Side-chain changes in a minibinder against a Bacteroidota Rieske protein

The target is a Rieske (2Fe-2S) protein from Bacteroidota.

Target sequence: MERRNFLKGACSLVLAPATLAFLEACSAESATPKKAVNFSIDLSNSTYAALGTVGGVVLQQGVYIVRTSTGYLALSNVCTHEGCAVTYSSGSGRFVCPCHNGIFDQSGAVVSGPPPSALARYTVNVSGNTLSVS

Starting binder sequence: ARIKVRPRVIKYRYRRRPGTIIFYLRLRYRYAGIIRYYNTKIIQPIPRRPRPYIRVRVPLRIAGRYYFYDFYIRVRKRPA

In silico complex, binder last:
């Protein structure tokens, strides 16, 4: 049960009483390779003050943390084209791969250039002032 | 035919933890006869090798297209 099969392919649809979650058919492509991380930050620390505003971005341990209107995202800084570390431009609201000018939006989706897929995502959990990434 | 862009470094913040540097820039350029100013913050990792100048690539959107400008900014190496 603990081993997950992430092979590429369509998942079976399962009809159940609370079925909307099961209608999201699996794709093996959803498991983008990424470096494992496990860290927390204190949101009350002034180092992370940018996260107090929607659209704010900080970089922590190879992970961009983005404040959204509904919470936070955690995005790998590793470009999906050739693994260059992406930079962030606040004026454009874009992540930029400096190797071949790949551009990603604040959700990590590809806007333009050679990257074949979105930036990898990490799990974010917020408890009080503690934001944890894994 | 490329629009010339002049950078001004307002400040930078060098943070050893988490190993990042943040550049606060004001760009000046002329487009459609008008002098324009563009303020931006560029977050990037500190270079692995010490360097007297750090390349900062800035995306600038003009008339719906992205243009990329490289600036080489002198940074005195200081622990943050």
């Amino acid at each position: 049960m603990e081993r997950r099969n992430f092979l590429k392919g369509a998942c079976s649809l399962v009809l159940a009483p609370a079925t909307l979650a099961f209608l999201e058919a699996c794709s093996a492509e959803s498991a983008t390779p990424k470096k494992a991380v496990n860290f927390s930050i204190d949101l009350s620390n002034s180092t992370y003050a940018a996260l107090g505003t929607v659209g704010g971005v900080v970089l922590q341990q190879g992970v961009y943390i983005v404040r959204t209107s509904t919470g936070y995202l955690a995005l790998s800084n590793v470009c999906t084209h050739e693994g260059c570390a992406v930079t962030y431009s606040s004026g454009s609201g874009r992540f930029v791969c400096p190797c071949h000018n790949g551009i990603f939006d604040q959700s990590g989706a590809v806007v333009s250039g050679p990257p074949p897929s979105a930036l990898a995502r990490y799990t974010v959990n917020v408890s009080g002032n503690t934001l944890s990434v894994s | 035919a490329r629009i010339k862009v002049r950078p001004r470094v307002i400040k930078y913040r060098y943070r050893r933890r988490p190993g990042t540097i943040i550049f606060y820039l004001r760009l000046r350029y002329r487009y459609a006869g008008i002098i324009r100013y563009y303020n931006t913050k560029i977050i990037q990792p500190i270079p692995r090798r010490p360097r007297p100048y750090i390349r900062v690539r800035v995306p600038l959107r003009i008339a719906g297209r992205y243009y990329f400008y490289d600036f080489y900014i002198r940074v005195r190496k200081r622990p943050a």

Every structure and binding effect described here is a computational prediction, not a measurement.

Variant 1. Changing binder arginine 61 to tyrosine is thought to leave the binder about as able to bind the target as the starting design. Neither side chain makes a lasting contact from this strand position, which probably explains the tolerance. Binder Arg15 gains contact with target Thr47, including a hydrogen bond to its backbone, without apparent benefit. The starting design remains the running best.

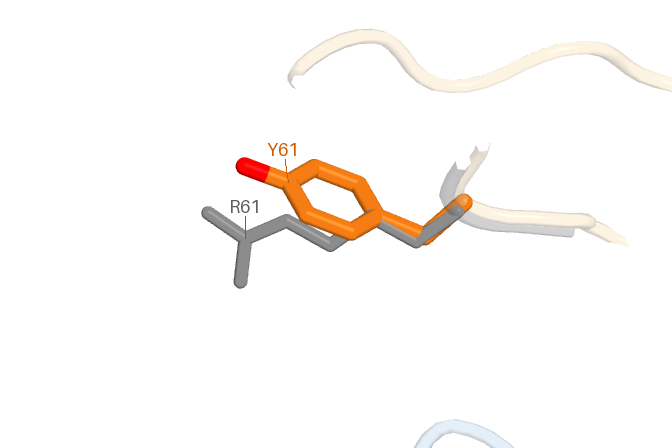
Arginine 61 to tyrosine, with the old side chain gray and the new one orange; target residues, blue in these close-ups, are too distant to be drawn here. The close-ups each come from a single predicted structure, whose polar contacts are dashed; the text goes by what most predictions agree on, which may be fewer bonds.

Variant 2. With proline 18 changed to isoleucine and tyrosine 38 to tryptophan, affinity probably sinks far below the running best. Pro18, in a binder loop, rests against target Gln60, while Tyr38, on the third strand, hydrogen-bonds to the backbone of target Gly91 and Ser92. The variant cannot be placed reliably on the target. Losing either proline's rigidity or tyrosine's hydroxyl could be responsible, and both changes are discarded.

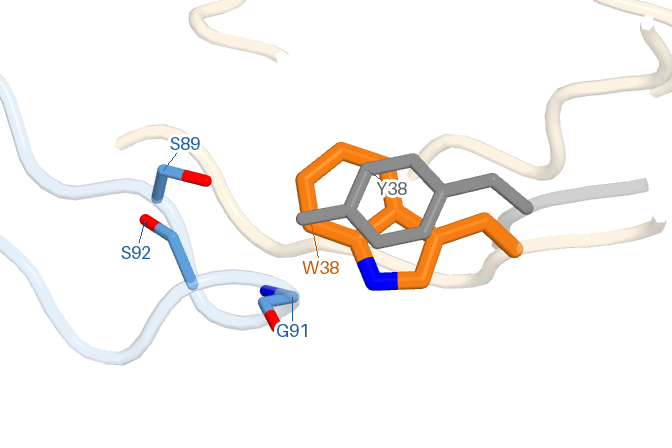
Tyrosine 38 to tryptophan, laid onto the earlier pose beside target Ser89, Gly91 and Ser92.

Variant 3. If phenylalanine 68 is changed to tyrosine, the binder is expected to bind much worse. Phe68, on the fifth strand, lies against target Val96, Asn101 and Ile103. The variant has no dependable binding position, so its contacts are unknown. The largely nonpolar patch may have neither room nor a partner for the added hydroxyl. Phe68 stays.

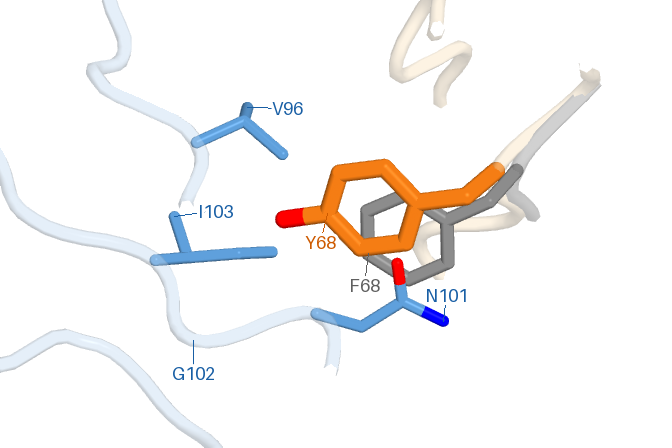
Phenylalanine 68 to tyrosine, laid onto the earlier pose near target Val96, Asn101 and Ile103.

Variant 4. Changing lysine 41 to phenylalanine produces much tighter predicted binding than the running best. Lys41, on the binder's third strand, touches target Ser90 and hydrogen-bonds to it through the main chain. Phe41 preserves these interactions and also lies against target Tyr88. An aromatic ring plausibly covers this surface better than a flexible, charged chain. This variant becomes the running best.

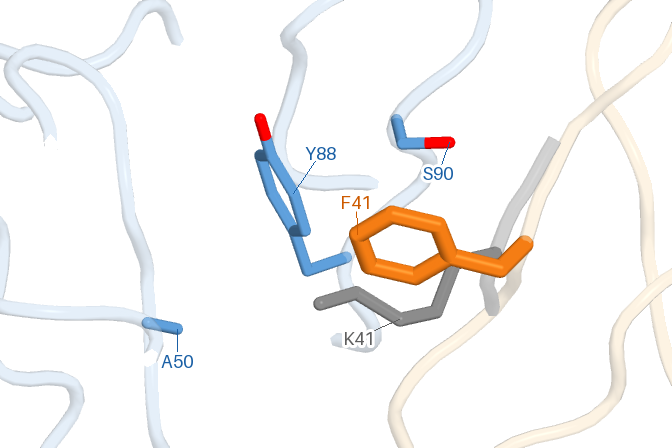
Lysine 41 to phenylalanine, with target Ala50, Tyr88 and Ser90.

Variant 5. Changing phenylalanine 68 to histidine makes modelled binding much weaker. No credible arrangement of the complex emerges to replace the one in which Phe68 meets target Val96, Asn101 and Ile103. Histidine is smaller than phenylalanine and tyrosine is larger, yet both fare badly, suggesting that polarity matters here as well as size. The change is dropped.

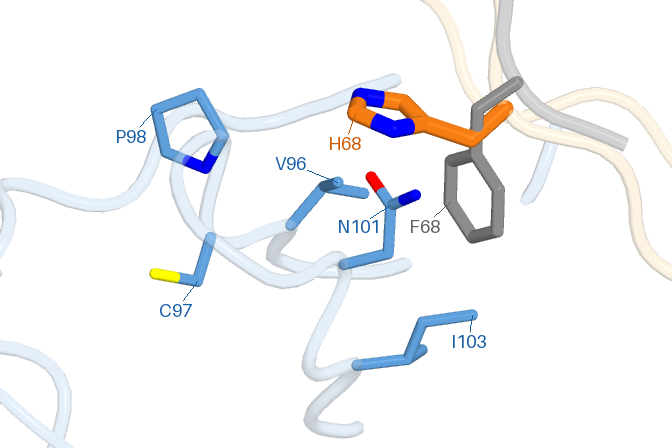
Phenylalanine 68 to histidine, laid onto the earlier pose near target Val96, Pro98, Asn101 and Ile103.

Variant 6. The arginine 57 to alanine variant is thought to be far less able to bind the target. From the fourth strand, Arg57 lies along target Pro98 and hydrogen-bonds to both its backbone and target Asn101. Ala57 only grazes Pro98, and binder Pro18 also loses contact with target Gln60. A methyl group offers neither arginine's reach nor its hydrogen-bond donors, which likely explains the loss. Arg57 is retained.

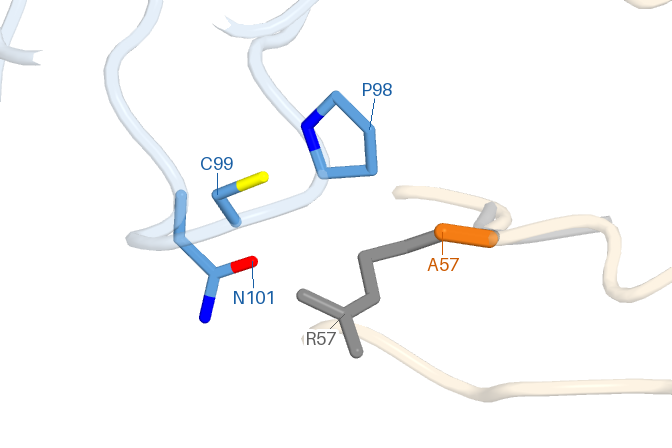
Arginine 57 to alanine, with target Pro98, Cys99 and Asn101.

Variant 7. With glycine 19 changed to aspartate, affinity probably rises above the running best. Gly19, in a binder loop, has no persistent contact, whereas Asp19 hydrogen-bonds to the backbone of target Gln61. Neighboring Pro18 gives up its contact with target Gln60. The new bond may outweigh that loss, and replacing glycine may also steady the loop. Asp19 joins Phe41 in the running best.

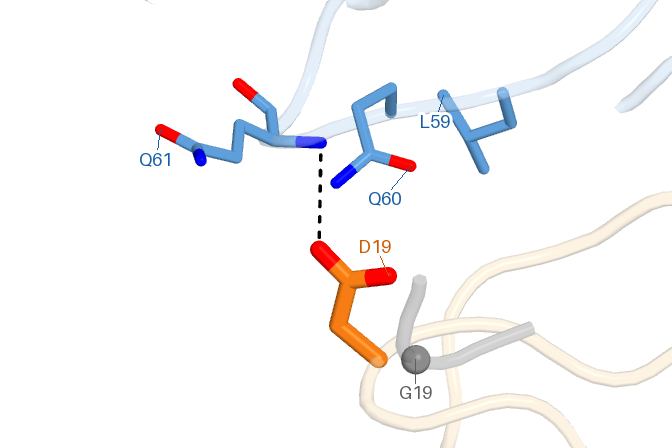
Glycine 19 to aspartate, with target Leu59, Gln60 and Gln61.

Variant 8. If tyrosine 38 is changed to leucine and isoleucine 43 to phenylalanine, the binder is predicted to bind much worse. In the running best, Tyr38 touches target Gly91. Ile43 nestles among target Val57, Leu59, Tyr64 and Tyr88, with its main chain hydrogen-bonded to both tyrosines. The variant's placement is too uncertain to assign contacts. A ring at 43 might crowd this site, but the two changes cannot be separated, and neither is kept.

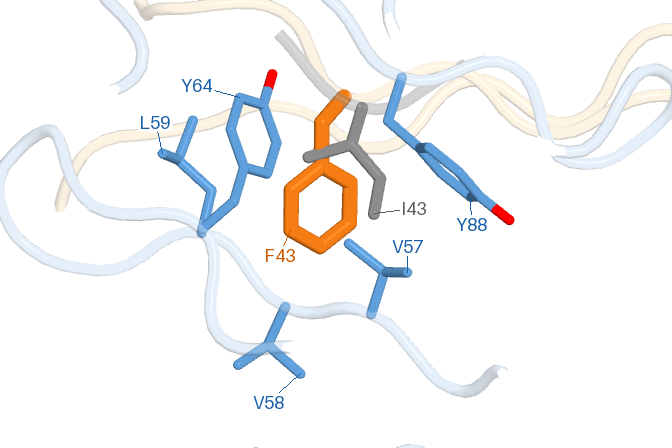
Isoleucine 43 to phenylalanine, laid onto the earlier pose among target Val57, Leu59, Tyr64 and Tyr88.

Variant 9. Changing threonine 20 to tryptophan and phenylalanine 68 to threonine produces much looser predicted binding. Thr20, on the second strand, contacts target Leu59, and Phe68 covers the patch around target Val96 and Ile103. The variant finds no convincing position on the target. Extra bulk at 20, lost nonpolar surface at 68, or both could be the cause. The running best is unchanged.

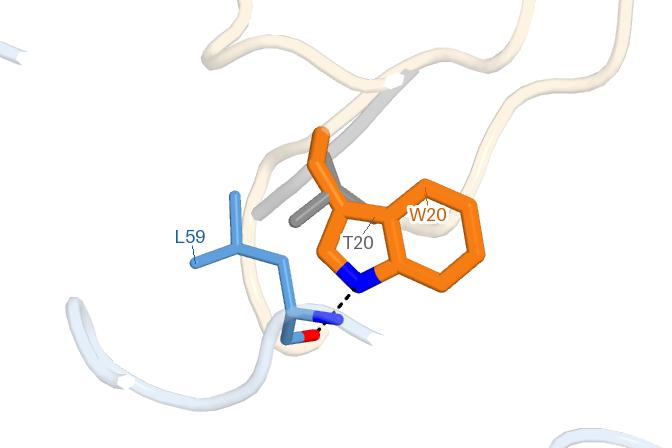
Threonine 20 to tryptophan, with target Leu59.

Variant 10. Changing arginine 15 to lysine makes computed binding weaker. Arg15, on the first strand, has no stable contact, and Lys15 only brushes target Thr47, Val58 and Leu59. Elsewhere, binder Pro18 gains contact with target Gln60 and Gln61, and binder Thr40 hydrogen-bonds to target Ser89, but Asp19 loses its bond to the Gln61 backbone. The cost may therefore arise indirectly, through a shift of the nearby binder loop. Arg15 stays.

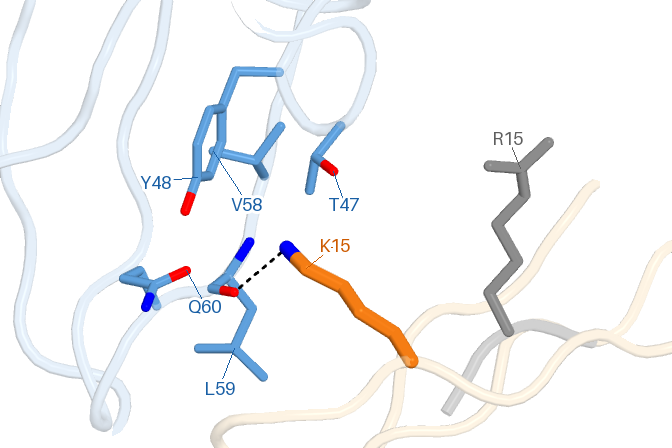
Arginine 15 to lysine, with the old binder laid onto the new pose near target Thr47, Val58 and Leu59.

Variant 11. Changing isoleucine 43 to alanine and glutamine 44 to glutamate is thought to leave the binder far less able to bind. Ala43 keeps the main-chain pairing with target Tyr88, but loses the hydrogen bond to target Tyr64 and the packing against target Val57, Leu59, Tyr64 and Tyr88. Glu44 touches target Thr87, as Gln44 does. The vacated hydrophobic site is a plausible cause, although the new charge may also contribute. Both changes are discarded.

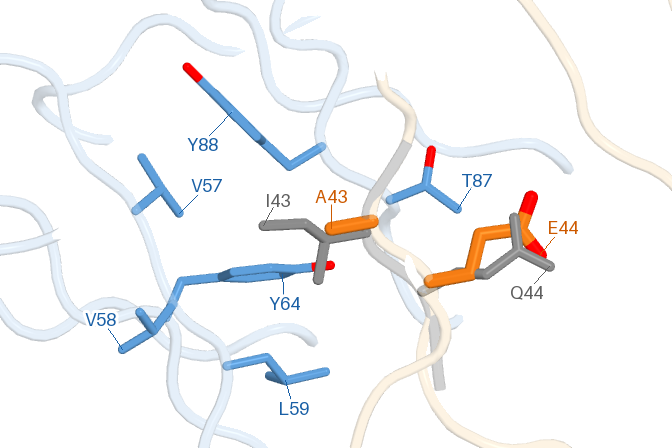
Isoleucine 43 to alanine and glutamine 44 to glutamate, with target Val57, Leu59, Tyr64, Thr87 and Tyr88.

Variant 12. With phenylalanine 41 changed back to lysine, affinity probably falls far below the running best. Both residues touch and hydrogen-bond to target Ser90, and binder Thr40 gains a hydrogen bond to target Ser89. These contacts do not explain the drop, but it mirrors variant 4 and supports a preference for the ring at this position. Phe41 is retained.

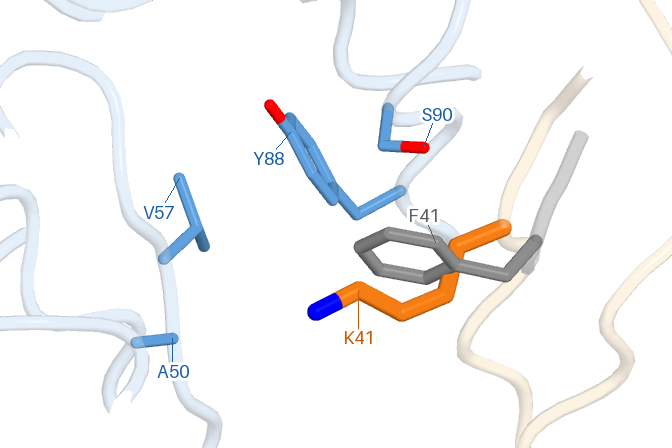
Phenylalanine 41 to lysine, with target Ala50, Val57, Tyr88 and Ser90.

Variant 13. If arginine 17 is changed to lysine and phenylalanine 68 to threonine, the binder is expected to bind much worse. Loop residue Arg17 rests on target Thr47, which Lys17 scarcely reaches. Thr68 touches and hydrogen-bonds to target Asn101 but leaves target Val96 and Ile103 uncovered. Binder Asp19 also loses its bond to target Gln61, and binder Ile43 its contact with target Val57. The result fits a need for a nonpolar ring at 68, though this pair alone cannot establish it. Neither change is kept.

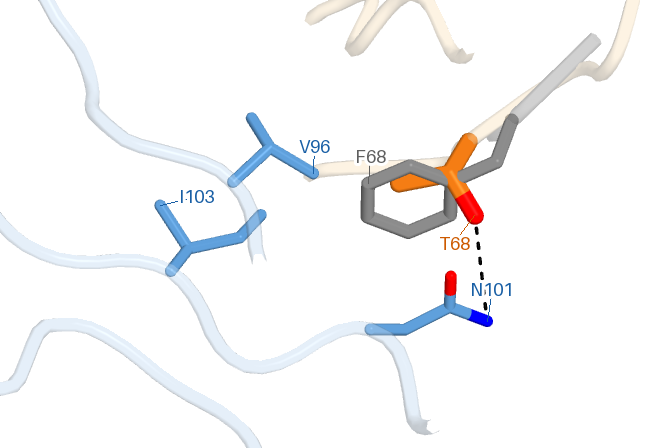
Phenylalanine 68 to threonine, with target Val96, Asn101 and Ile103.

Variant 14. Changing tyrosine 38 to arginine produces looser predicted binding than the running best. Tyr38 lies against target Gly91, whereas Arg38 forms no lasting contact. Glycine leaves its backbone exposed, and a flat ring probably settles there more readily than a mobile, charged chain. Tyr38 stays.

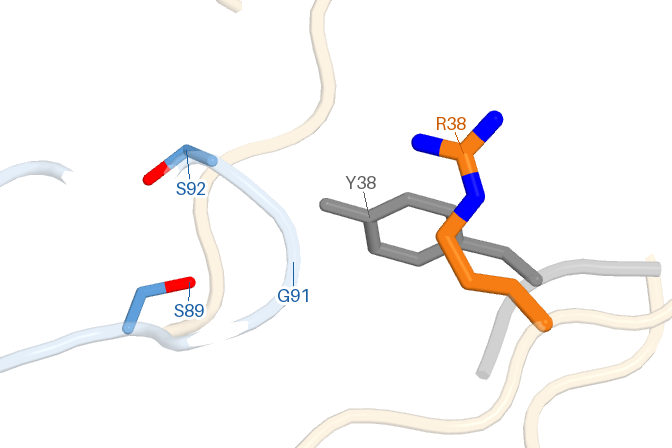
Tyrosine 38 to arginine, with target Ser89, Gly91 and Ser92.

Variant 15. Changing arginine 17 to lysine on its own makes modelled binding about the same. Contact with target Thr47 becomes marginal, so it appears to contribute little, at least while the positive charge is preserved. By inference, the large loss in variant 13 comes mainly from threonine at 68. The running best keeps Arg17.

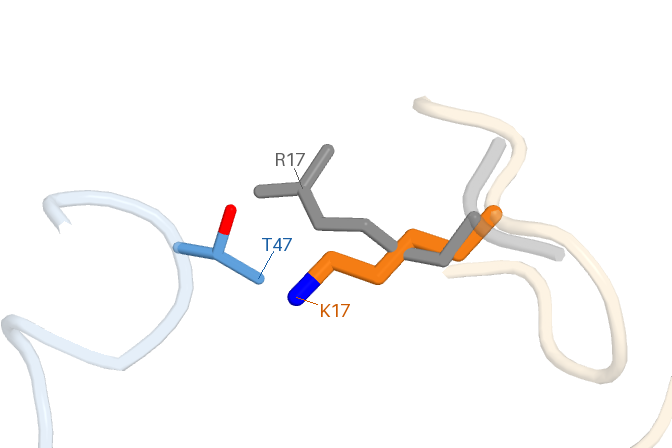
Arginine 17 to lysine, with target Thr47.

Variant 16. The tyrosine 66 to leucine variant is thought to be less able to bind the target. Tyr66, on the fifth strand, hydrogen-bonds to target Arg94 and lies against target Ile103. Leu66 cannot form that bond and makes only glancing contact with Ile103. The position seems to need tyrosine's reach and polar tip as well as its nonpolar surface. The change is dropped.

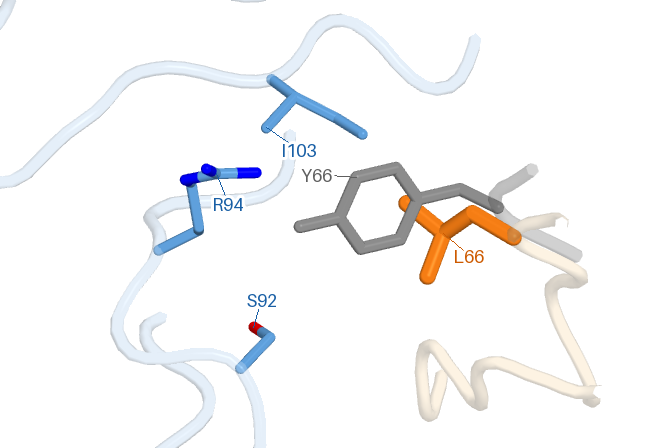
Tyrosine 66 to leucine, with target Ser92, Arg94 and Ile103.

Variant 17. With isoleucine 42 changed to threonine and glutamine 44 to methionine, affinity probably rises above the running best. On the third strand, Ile42 contacts target Ser89, whereas Thr42 only skims target Thr87 and Tyr88. Met44 lies against target Thr87, as Gln44 does, and its less polar chain may suit that residue's methyl group. Binder Arg61 also comes near the like-charged target Arg94. The contacts do not clearly explain the gain, and neither change can be credited alone. Both are carried forward.

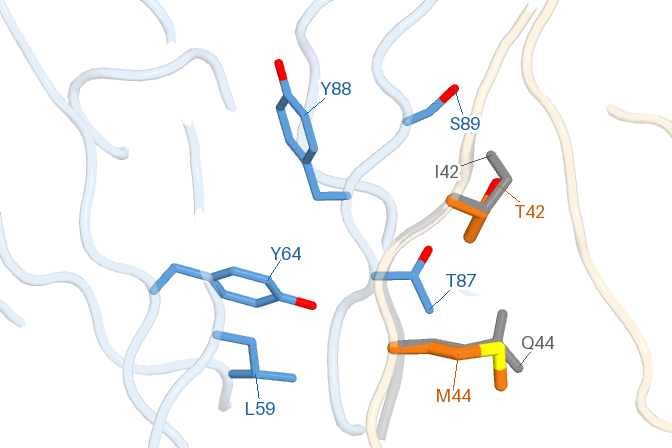
Isoleucine 42 to threonine and glutamine 44 to methionine, with target Leu59, Tyr64, Thr87, Tyr88 and Ser89.

Variant 17 is the best design overall. It differs from the start by Asp19, Phe41, Thr42 and Met44, and is predicted to bind far better, with a confidently modelled interface.

Final binder sequence: ARIKVRPRVIKYRYRRRPDTIIFYLRLRYRYAGIIRYYNTFTIMPIPRRPRPYIRVRVPLRIAGRYYFYDFYIRVRKRPA

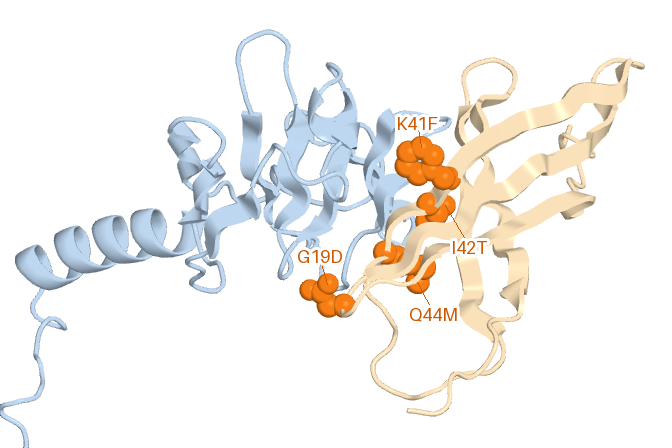
The final complex, with the target pale blue, the binder pale orange and the side chains that differ from the start as orange spheres.

The predictions favor a binder whose third strand pairs with the target's backbone at Tyr88 and Ser90, through binder positions 43 and 41. Along that strand they favor phenylalanine at 41 over target Tyr88 and Ser90, isoleucine at 43 among target Val57, Leu59, Tyr64 and Tyr88, and tyrosine at 38 against target Gly91. Threonine at 42 and methionine at 44 are supported only as a pair. Aspartate is preferred to glycine at binder position 19, although its bond to target Gln61 does not persist in the final model.

On the adjoining target surface, the predictions favor a long hydrogen-bond donor, arginine, at binder position 57 for target Pro98 and Asn101. They also favor tyrosine at 66 for target Arg94 and Ile103, and phenylalanine at 68 for target Val96, Asn101 and Ile103. They argue against polar replacements at 68, shortening 57 or 66, a flexible positive side chain at 38 or 41, and lysine in place of arginine at 15. Both shrinking and enlarging 43 fare badly, though each is tested only alongside another change. Binder positions 17 and 61 tolerate lysine and tyrosine, respectively, with little effect on predicted binding.